A nanobody against a YCII-related protein

A tryptophan on one of the target's helices was the most distinctive residue of this site, its broad ring accompanied by a methionine and a glutamine. The target was a YCII-related domain-containing protein from Rhodopseudomonas, and the binder was a nanobody. All structures and binding effects here were computed, not measured, and may be mistaken.

Target sequence: MTDATKQKFLVLYLIPAAVVADWVKTDPAIREPEEQKMQAAWGKWMGEHAAMIVGTEVGGKTKRITASGVSDISNDIMLYSFVEAQSHEAAALAFKDHPHLQIPQSSIEVMLVKPMGGM

Starting nanobody: DVQLVESGGGLVQPGGSLRLSCAASESNIFFKSIAWYRQGPGEQRELVAVIGMFDATYYADSVKGRFTISRDNAKNMVYLLMSNLRPEDTAVYYCNRNESGPWGQGTQVTVSS

The two are predicted to dock like this:
């Protein structure tokens, strides 16, 4: 495919912070096998979709800035990817069976992005 | 299967700080929950803190507000920053994925005048 036909997307992997907090309190004997399954599923999915993925990074400590000042917060964004695909529909469909969606209350948002300034 | 090696312990005065390190022998710790435990003289081993995927954390009440667990996935390291240390924090500290073992040698933290 030529670069002229690919579009770029920001992909957000979402989980409510409370769901993640509950997971770390789970009995390790239950938690550990499920973490192994998630690791394997992510590895498989990433290998199958390597060509579309530009990069993936995990979210960390977050500061929120408002007119009132700066605070430490947790948001629902667990990690993000930048991806390239032929269309918005093609990008979204690639994530239909993504292992992230096995987590209760999870979702994935695929947002078309483009340079600031409109070209 | 992942070997975890503790370091960073030492002798410190009350009110002091130390940072413990937990080095994983294998890469790719992102999907793993890793915890710090401690065992004081004549005491049972107790959970101190947990860090899991997405940097979710849990702290025992006895250390909440004083200890901070963190991780560096690129270096396969987990850290325990201990602040405002008290004599009752004296223990051998271990990192592990669960409570069943095997346990490493741990790292001794001694808080004394």
């Amino acid at each position: 495919m030529t670069d002229a036909t690919k579009q770029k997307f920001l992909v957000l992997y979402l989980i409510p912070a409370a769901v993640v907090a509950d997971w770390v309190k789970t009995d390790p004997a239950i938690r550990e096998p499920e973490e192994q399954k998630m690791q394997a599923a992510w590895g498989k999915w990433m290998g199958e979709h390597a060509a579309m993925i530009v990069g993936t990074e995990v979210g960390g400590k977050t500061k929120r800035i408002t007119a009132s000042g700066v605070s430490d917060i947790s948001n629902d964004i667990m990690l993000y990817s930048f991806v390239e695909a032929q269309s918005h529909e093609a990008a979204a469909l690639a994530f239909k069976d993504h292992p992230h969606l096995q987590i209760p209350q999870s979702s994935i948002e695929v947002m078309l992005v483009k340079p600031m300034g409109g070209m | 299967d992942v070997q975890l090696v503790e370091s960073g312990g030492g002798l410190v005065q009350p009110g002091g700080s130390l940072r413990l390190s937990c080095a994983a022998s294998e890469s790719n710790i992102f999907f793993k929950s890793i915890a710090w435990y401690r065992q004081g003289p004549g005491e049972q081993r107790e959970l101190v803190a947990v860090i899991g995927m997405f940097d979710a954390t849990y702290y025992a009440d006895s250390v909440k507000g004083r200890f901070t667990i963190s991780r560096d996935n690129a270096k396969n390291m987990v850290y325990l920053l201990m602040s405002n240390l008290r004599p009752e924090d004296t223990a051998v500290y271990y990192c592990n994925r669960n409570e069943s073992g095997p346990w490493g040698q741990g790292t001794q933290v001694t808080v004394s005048s």

Numbering ran sequentially along each chain, not by an antibody scheme. At the start, the binder's Phe31 lay against that tryptophan, Trp42. Each candidate was compared with the best design so far, the parent.

1. The first candidate changed methionine 53 to glutamine and tyrosine 58 to phenylalanine, both in CDR2. Predicted affinity decreased sharply. Met53 had only grazed the target's Val20, Trp23 and Glu35, while Tyr58 had rested on its Lys25. No reliable pose emerged, and those modest contacts did not explain so large a loss.

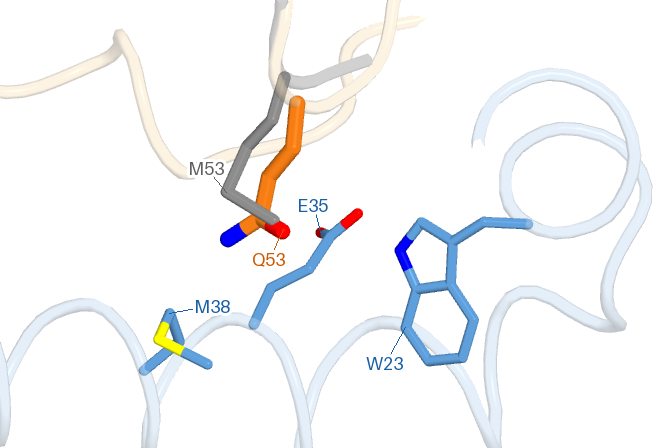
Methionine 53 to glutamine, with the old side chain gray, the new one orange, and target Trp23, Glu35 and Met38 blue. Only one of the repeated predictions is pictured each time, with dashes for its possible hydrogen bonds; the text goes by what most predictions agree on, which may be fewer bonds.

2. In CDR1, changing phenylalanine 31 to threonine and serine 33 to tyrosine was predicted to destabilize the complex greatly. Phe31 had packed against target Met38, Gln39 and Trp42, and Ser33 had hydrogen-bonded to target Arg31 and Glu35. The candidate could not be placed confidently, perhaps through lost packing, crowding, or both.

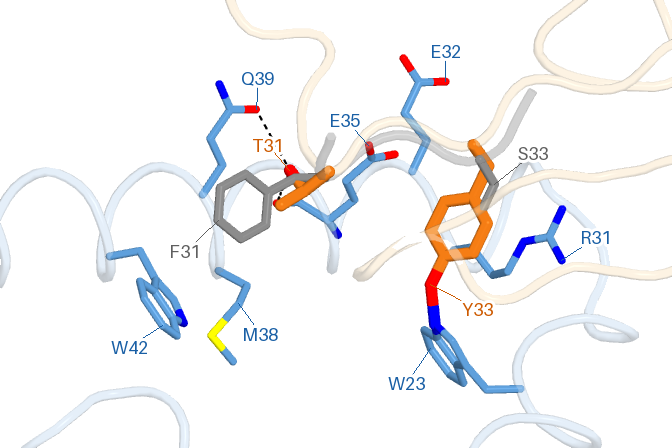
Phenylalanine 31 to threonine and serine 33 to tyrosine, with target Arg31, Glu35 and Trp42.

3. With glycine 52 to alanine and phenylalanine 54 to tryptophan in CDR2, predicted affinity increased. Alanine's methyl firmed up a faint contact with target Val24. The larger ring kept target Ile15, Val20 and Met78 and traded Leu79 for Trp23 and Ile103. Binder Phe30, Val50 and Met53 also gained packing, which apparently helped outweigh Arg97's lost salt bridge to target Glu32. Both edits were carried forward.

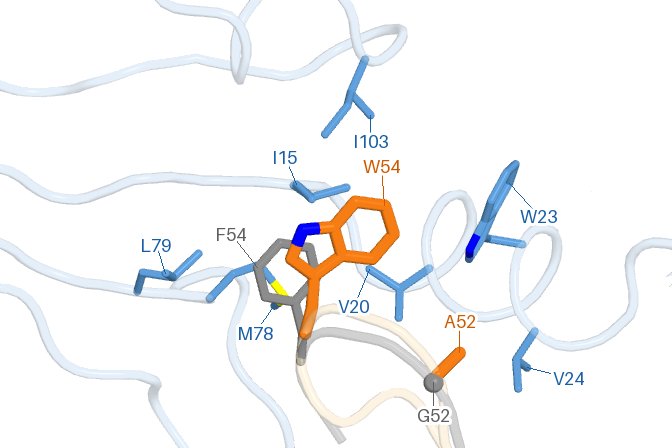
Glycine 52 to alanine and phenylalanine 54 to tryptophan, with target Trp23, Val24 and Ile103.

4. Changing phenylalanine 31 to tryptophan and, in CDR2, alanine 56 to glycine left predicted affinity about level. Tryptophan met the same target residues as phenylalanine, suggesting room for a larger aromatic, while glycine loosened the contact with target Val24. The parent stayed.

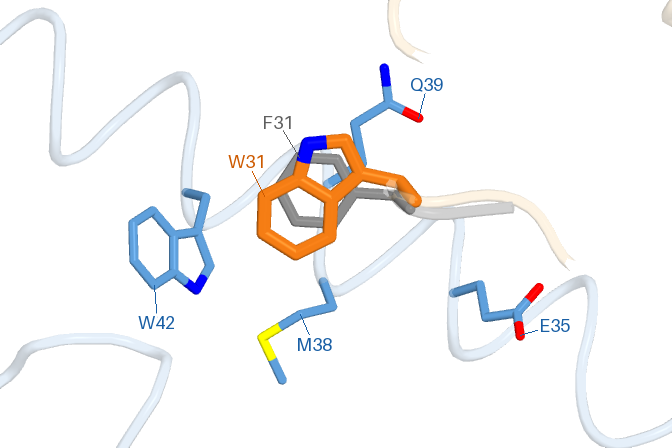
Phenylalanine 31 to tryptophan, with target Met38, Gln39 and Trp42.

5. Next came serine 33 to glycine and, in CDR3, arginine 97 to serine. Predicted affinity decreased steeply. Glycine kept the backbone hydrogen bond to target Glu35 but lost the side-chain bonds to it and Arg31. Since Arg97 had made only glancing contacts, the missing hydroxyl seemed the likelier cause.

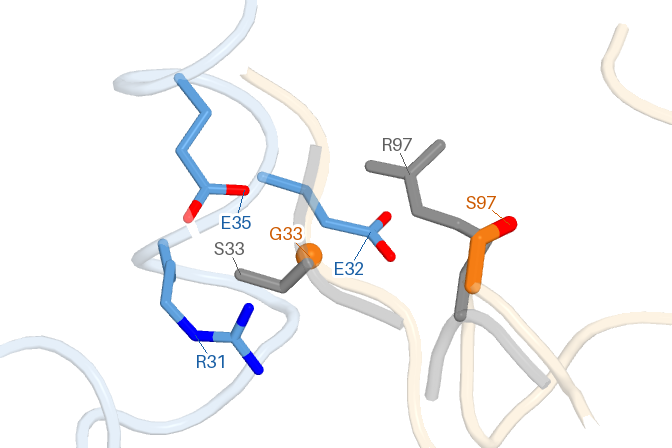
Serine 33 to glycine and arginine 97 to serine, with target Arg31, Glu32 and Glu35.

6. Methionine 53 to histidine, with asparagine 98 to histidine in CDR3, was predicted to destabilize the complex severely. Met53 had nestled against target Trp23, Glu35 and Met38, and Asn98 had hydrogen-bonded to target Glu32. The new pose was uncertain, but a rigid polar ring may have been a poor substitute for flexible methionine.

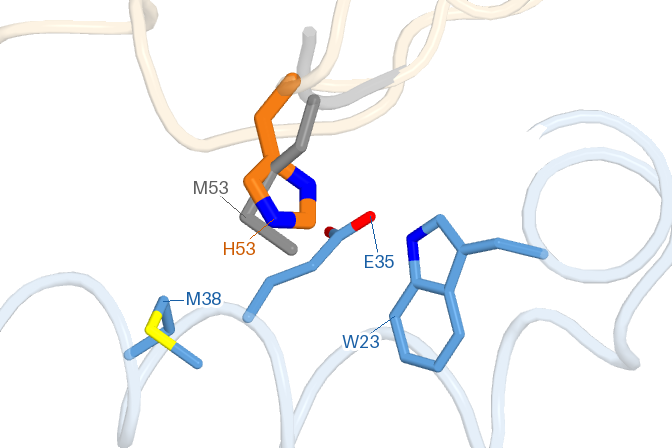
Methionine 53 to histidine, laid onto the parent's pose, with target Trp23, Glu35 and Met38.

7. This candidate changed phenylalanine 30 to leucine and phenylalanine 31 to histidine, and predicted affinity decreased greatly. In CDR1, Phe30 had covered target Val58 and Leu79 while its neighbour lay on target Trp42. No dependable pose remained, plausibly because both replacements offered less hydrophobic surface.

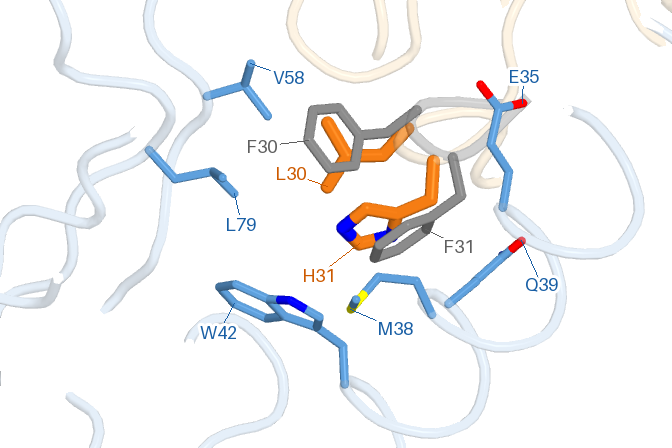
Phenylalanine 30 to leucine and phenylalanine 31 to histidine, with target Trp42, Val58 and Leu79.

8. Tyrosine 58 to histidine and arginine 97 to tyrosine made little difference to predicted affinity. His58 kept target Val24 but lost Lys25, Tyr97 found no steady partner, and binder Asn98 lost its hydrogen bond to target Glu32. These contacts therefore looked dispensable. The parent was retained.

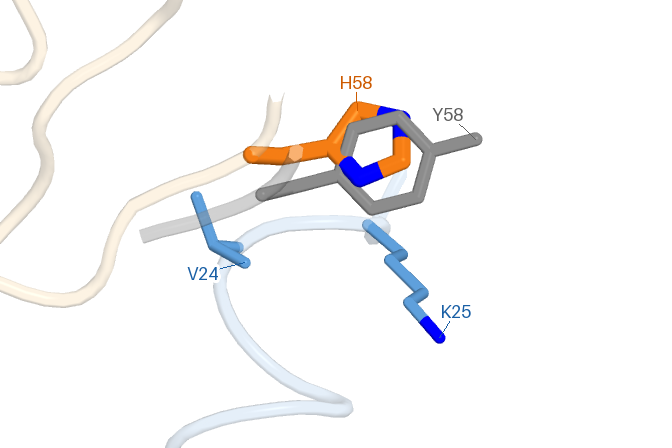
Tyrosine 58 to histidine, with target Val24 and Lys25.

9. Serine 33 to arginine and arginine 97 to glutamate brought a large decrease in predicted affinity. The model settled on no trustworthy arrangement. Besides removing serine's hydrogen bonds, the edits may have brought like charges together, with arginine near target Arg31 and glutamate near target Glu32 and Glu35.

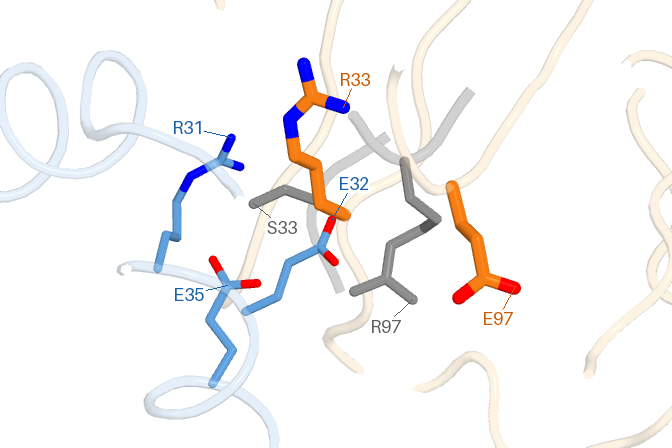
Serine 33 to arginine and arginine 97 to glutamate, with target Arg31, Glu32 and Glu35.

10. Changing tryptophan 54 to phenylalanine and asparagine 98 to histidine was predicted to destabilize the complex. The smaller ring gained target Leu79 but lost Val20 and Trp23. His98 still hydrogen-bonded to target Glu32, so reduced packing at 54 was the more plausible explanation.

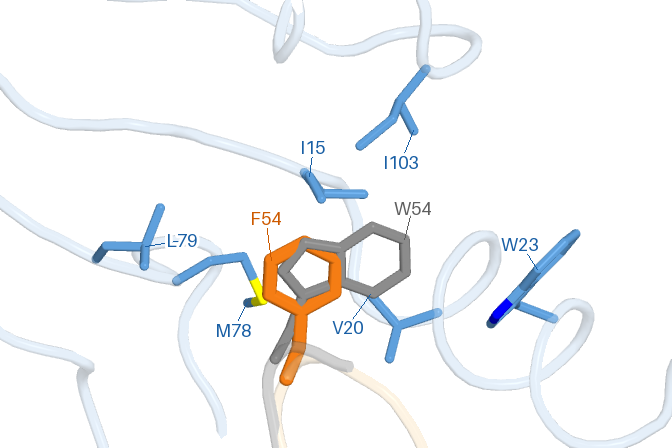
Tryptophan 54 to phenylalanine, with target Val20, Trp23 and Leu79.

11. After phenylalanine 31 to leucine and arginine 97 to leucine, predicted affinity decreased sharply. No convincing pose was found. Position 97 had already tolerated losing its charge, which suggested that leucine could not replace a flat ring against target Met38 and Trp42.

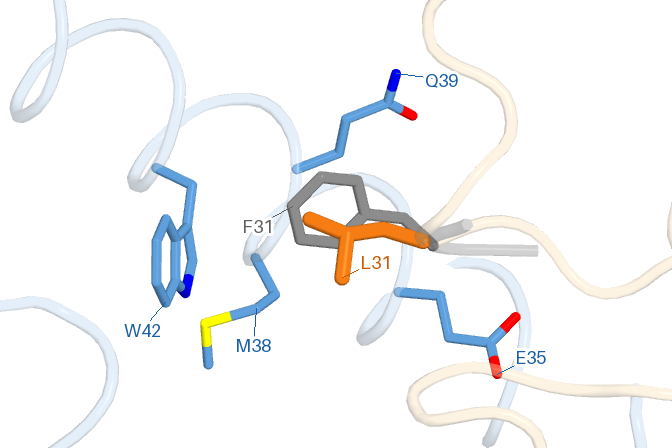
Phenylalanine 31 to leucine, with target Met38, Gln39 and Trp42.

12. Phenylalanine 31 to arginine and tryptophan 54 to isoleucine were predicted to destabilize the complex heavily. One ring had faced target Trp42, and the other the patch around target Ile15 and Met78. The binder's placement became doubtful, probably because both hydrophobic contacts were disturbed at once.

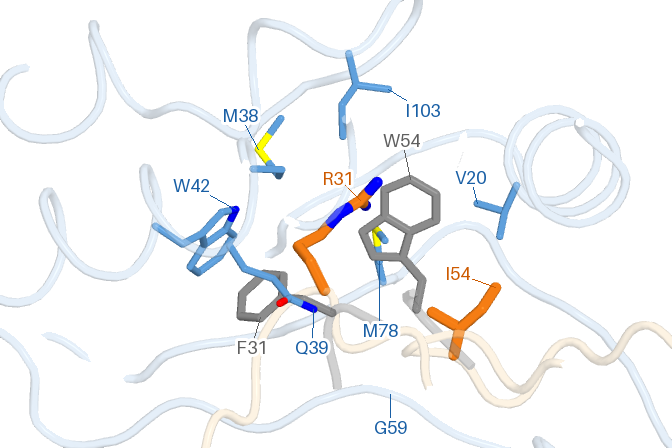
Phenylalanine 31 to arginine and tryptophan 54 to isoleucine, with target Val20, Trp42 and Met78.

13. With tyrosine 58 to valine and asparagine 98 to leucine, predicted affinity decreased. Val58 lost target Lys25, and Leu98 gave up the bond to target Glu32 and only brushed Pro28 and Arg31. Candidate 8 had tolerated similar losses, but here binder Ala52 also lost its packing against target Val24, which may have mattered.

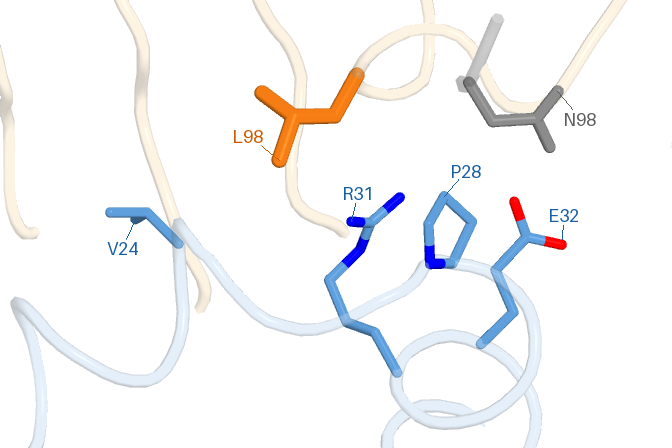
Asparagine 98 to leucine, with target Pro28, Arg31 and Glu32.

14. Lysine 32 to leucine in CDR1 and alanine 56 to proline were predicted to stabilize the complex. Leucine exchanged a hydrogen bond to target Gln39 for packing along Glu35, Gln36 and Gln39, whose side chains have nonpolar stems. Proline reached target Val20 as well as Val24 and may have stiffened CDR2. Binder Asn28 and Met53 gained backbone hydrogen bonds to target Gln39 and Glu35, respectively. This candidate became the parent.

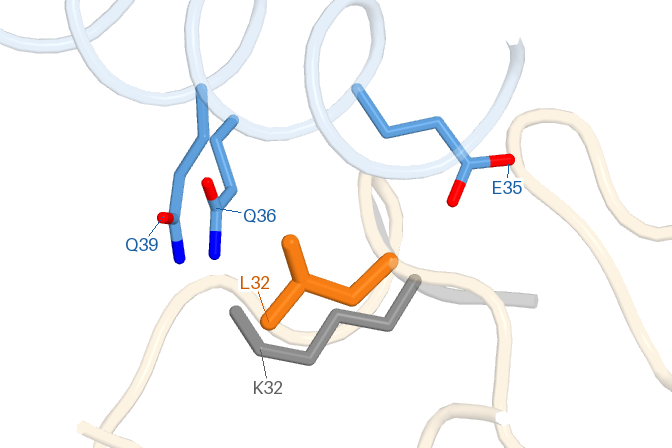
Lysine 32 to leucine, with target Glu35, Gln36 and Gln39.

15. Then came phenylalanine 30 to alanine and leucine 32 to phenylalanine, and predicted affinity decreased greatly. Alanine no longer reached target Val58, Met78 or Leu79, and Phe32 merely skimmed the helix. Both recently gained backbone bonds disappeared, and extra packing by binder Trp54 evidently did not compensate.

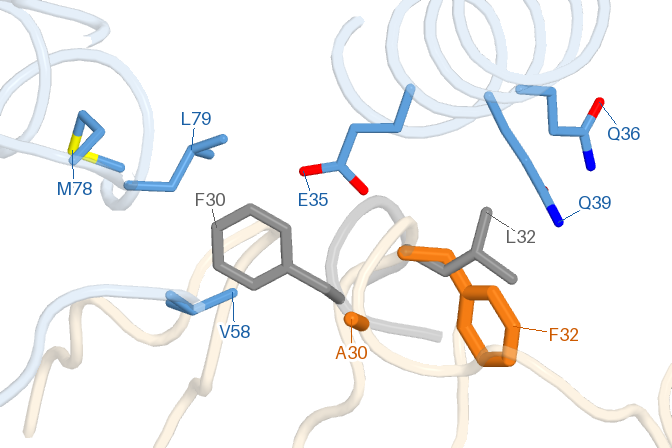
Phenylalanine 30 to alanine and leucine 32 to phenylalanine, with target Gln39, Val58 and Leu79.

16. Asparagine 28 to leucine in CDR1 and asparagine 98 to aspartate increased predicted affinity. Leu28 lost the backbone bond to target Gln39 and lightly touched it, Trp42, Gly43 and Met46. Asp98 replaced a hydrogen bond with a like charge near target Glu32. These contacts did not explain the gain, though binder Glu26 newly hydrogen-bonded to target Gln39 and Pro56 reached target Ala21. Both edits were kept.

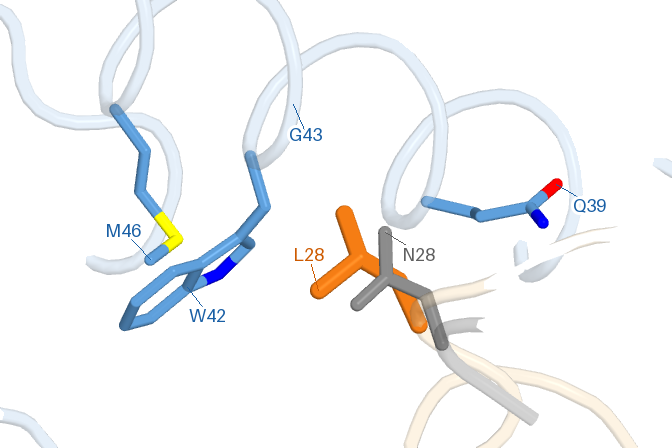
Asparagine 28 to leucine, with target Gln39, Trp42, Gly43 and Met46.

17. Serine 33 to arginine, with threonine 57 to alanine in CDR2, was predicted to destabilize the complex strongly. No pose was credible. Thr57 had scarcely met target Val24, so suspicion again fell on replacing serine with a long, positive side chain beside target Arg31.

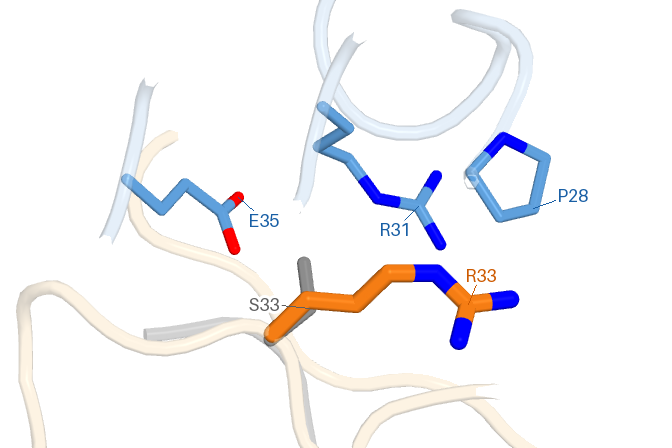
Serine 33 to arginine, laid onto the parent's pose, with target Pro28, Arg31 and Glu35.

18. With phenylalanine 31 to glutamate and leucine 32 to arginine, predicted affinity decreased steeply. Both original side chains had packed along the target helix bearing Gln39. Charged replacements would probably be costly to bury there, and the binding mode was left unresolved.

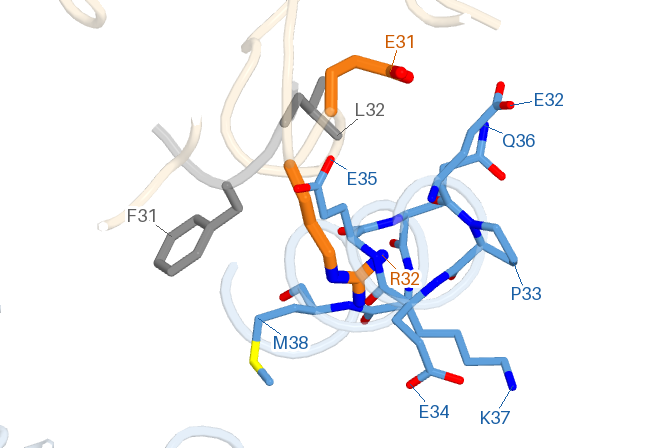
Phenylalanine 31 to glutamate and leucine 32 to arginine, laid onto the parent's pose, with target Glu35, Gln36 and Met38.

The best design overall was candidate 16, with a confidently modelled interface and predicted affinity far above the start. It carried Leu28, Leu32, Ala52, Trp54, Pro56 and Asp98.

Final nanobody: DVQLVESGGGLVQPGGSLRLSCAASESLIFFLSIAWYRQGPGEQRELVAVIAMWDPTYYADSVKGRFTISRDNAKNMVYLLMSNLRPEDTAVYYCNRDESGPWGQGTQVTVSS

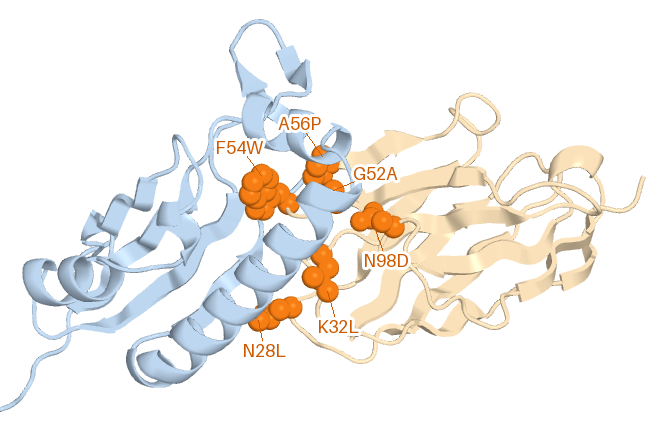
The final complex, with the target pale blue, the binder pale orange, and side chains that differ from the start as orange spheres.

So what did this target want? Edits came in pairs, so individual preferences remained inferences. The predictions favored aromatic anchors: Phe30 against target Val58, Met78 and Leu79, phenylalanine or tryptophan at 31 against target Trp42, and Trp54 in the patch spanning target Trp23 and Ile103. Around these they favored nonpolar packing from Leu32, Ala52, Met53 and Pro56. At 33 they favored serine, a small hydrogen-bonding partner for target Arg31 and Glu35, while binder positions 58, 97 and 98 seemed more forgiving. They argued against shrinking the aromatic anchors, putting polar residues at 31 or 53, and either enlarging Ser33 or removing its hydroxyl.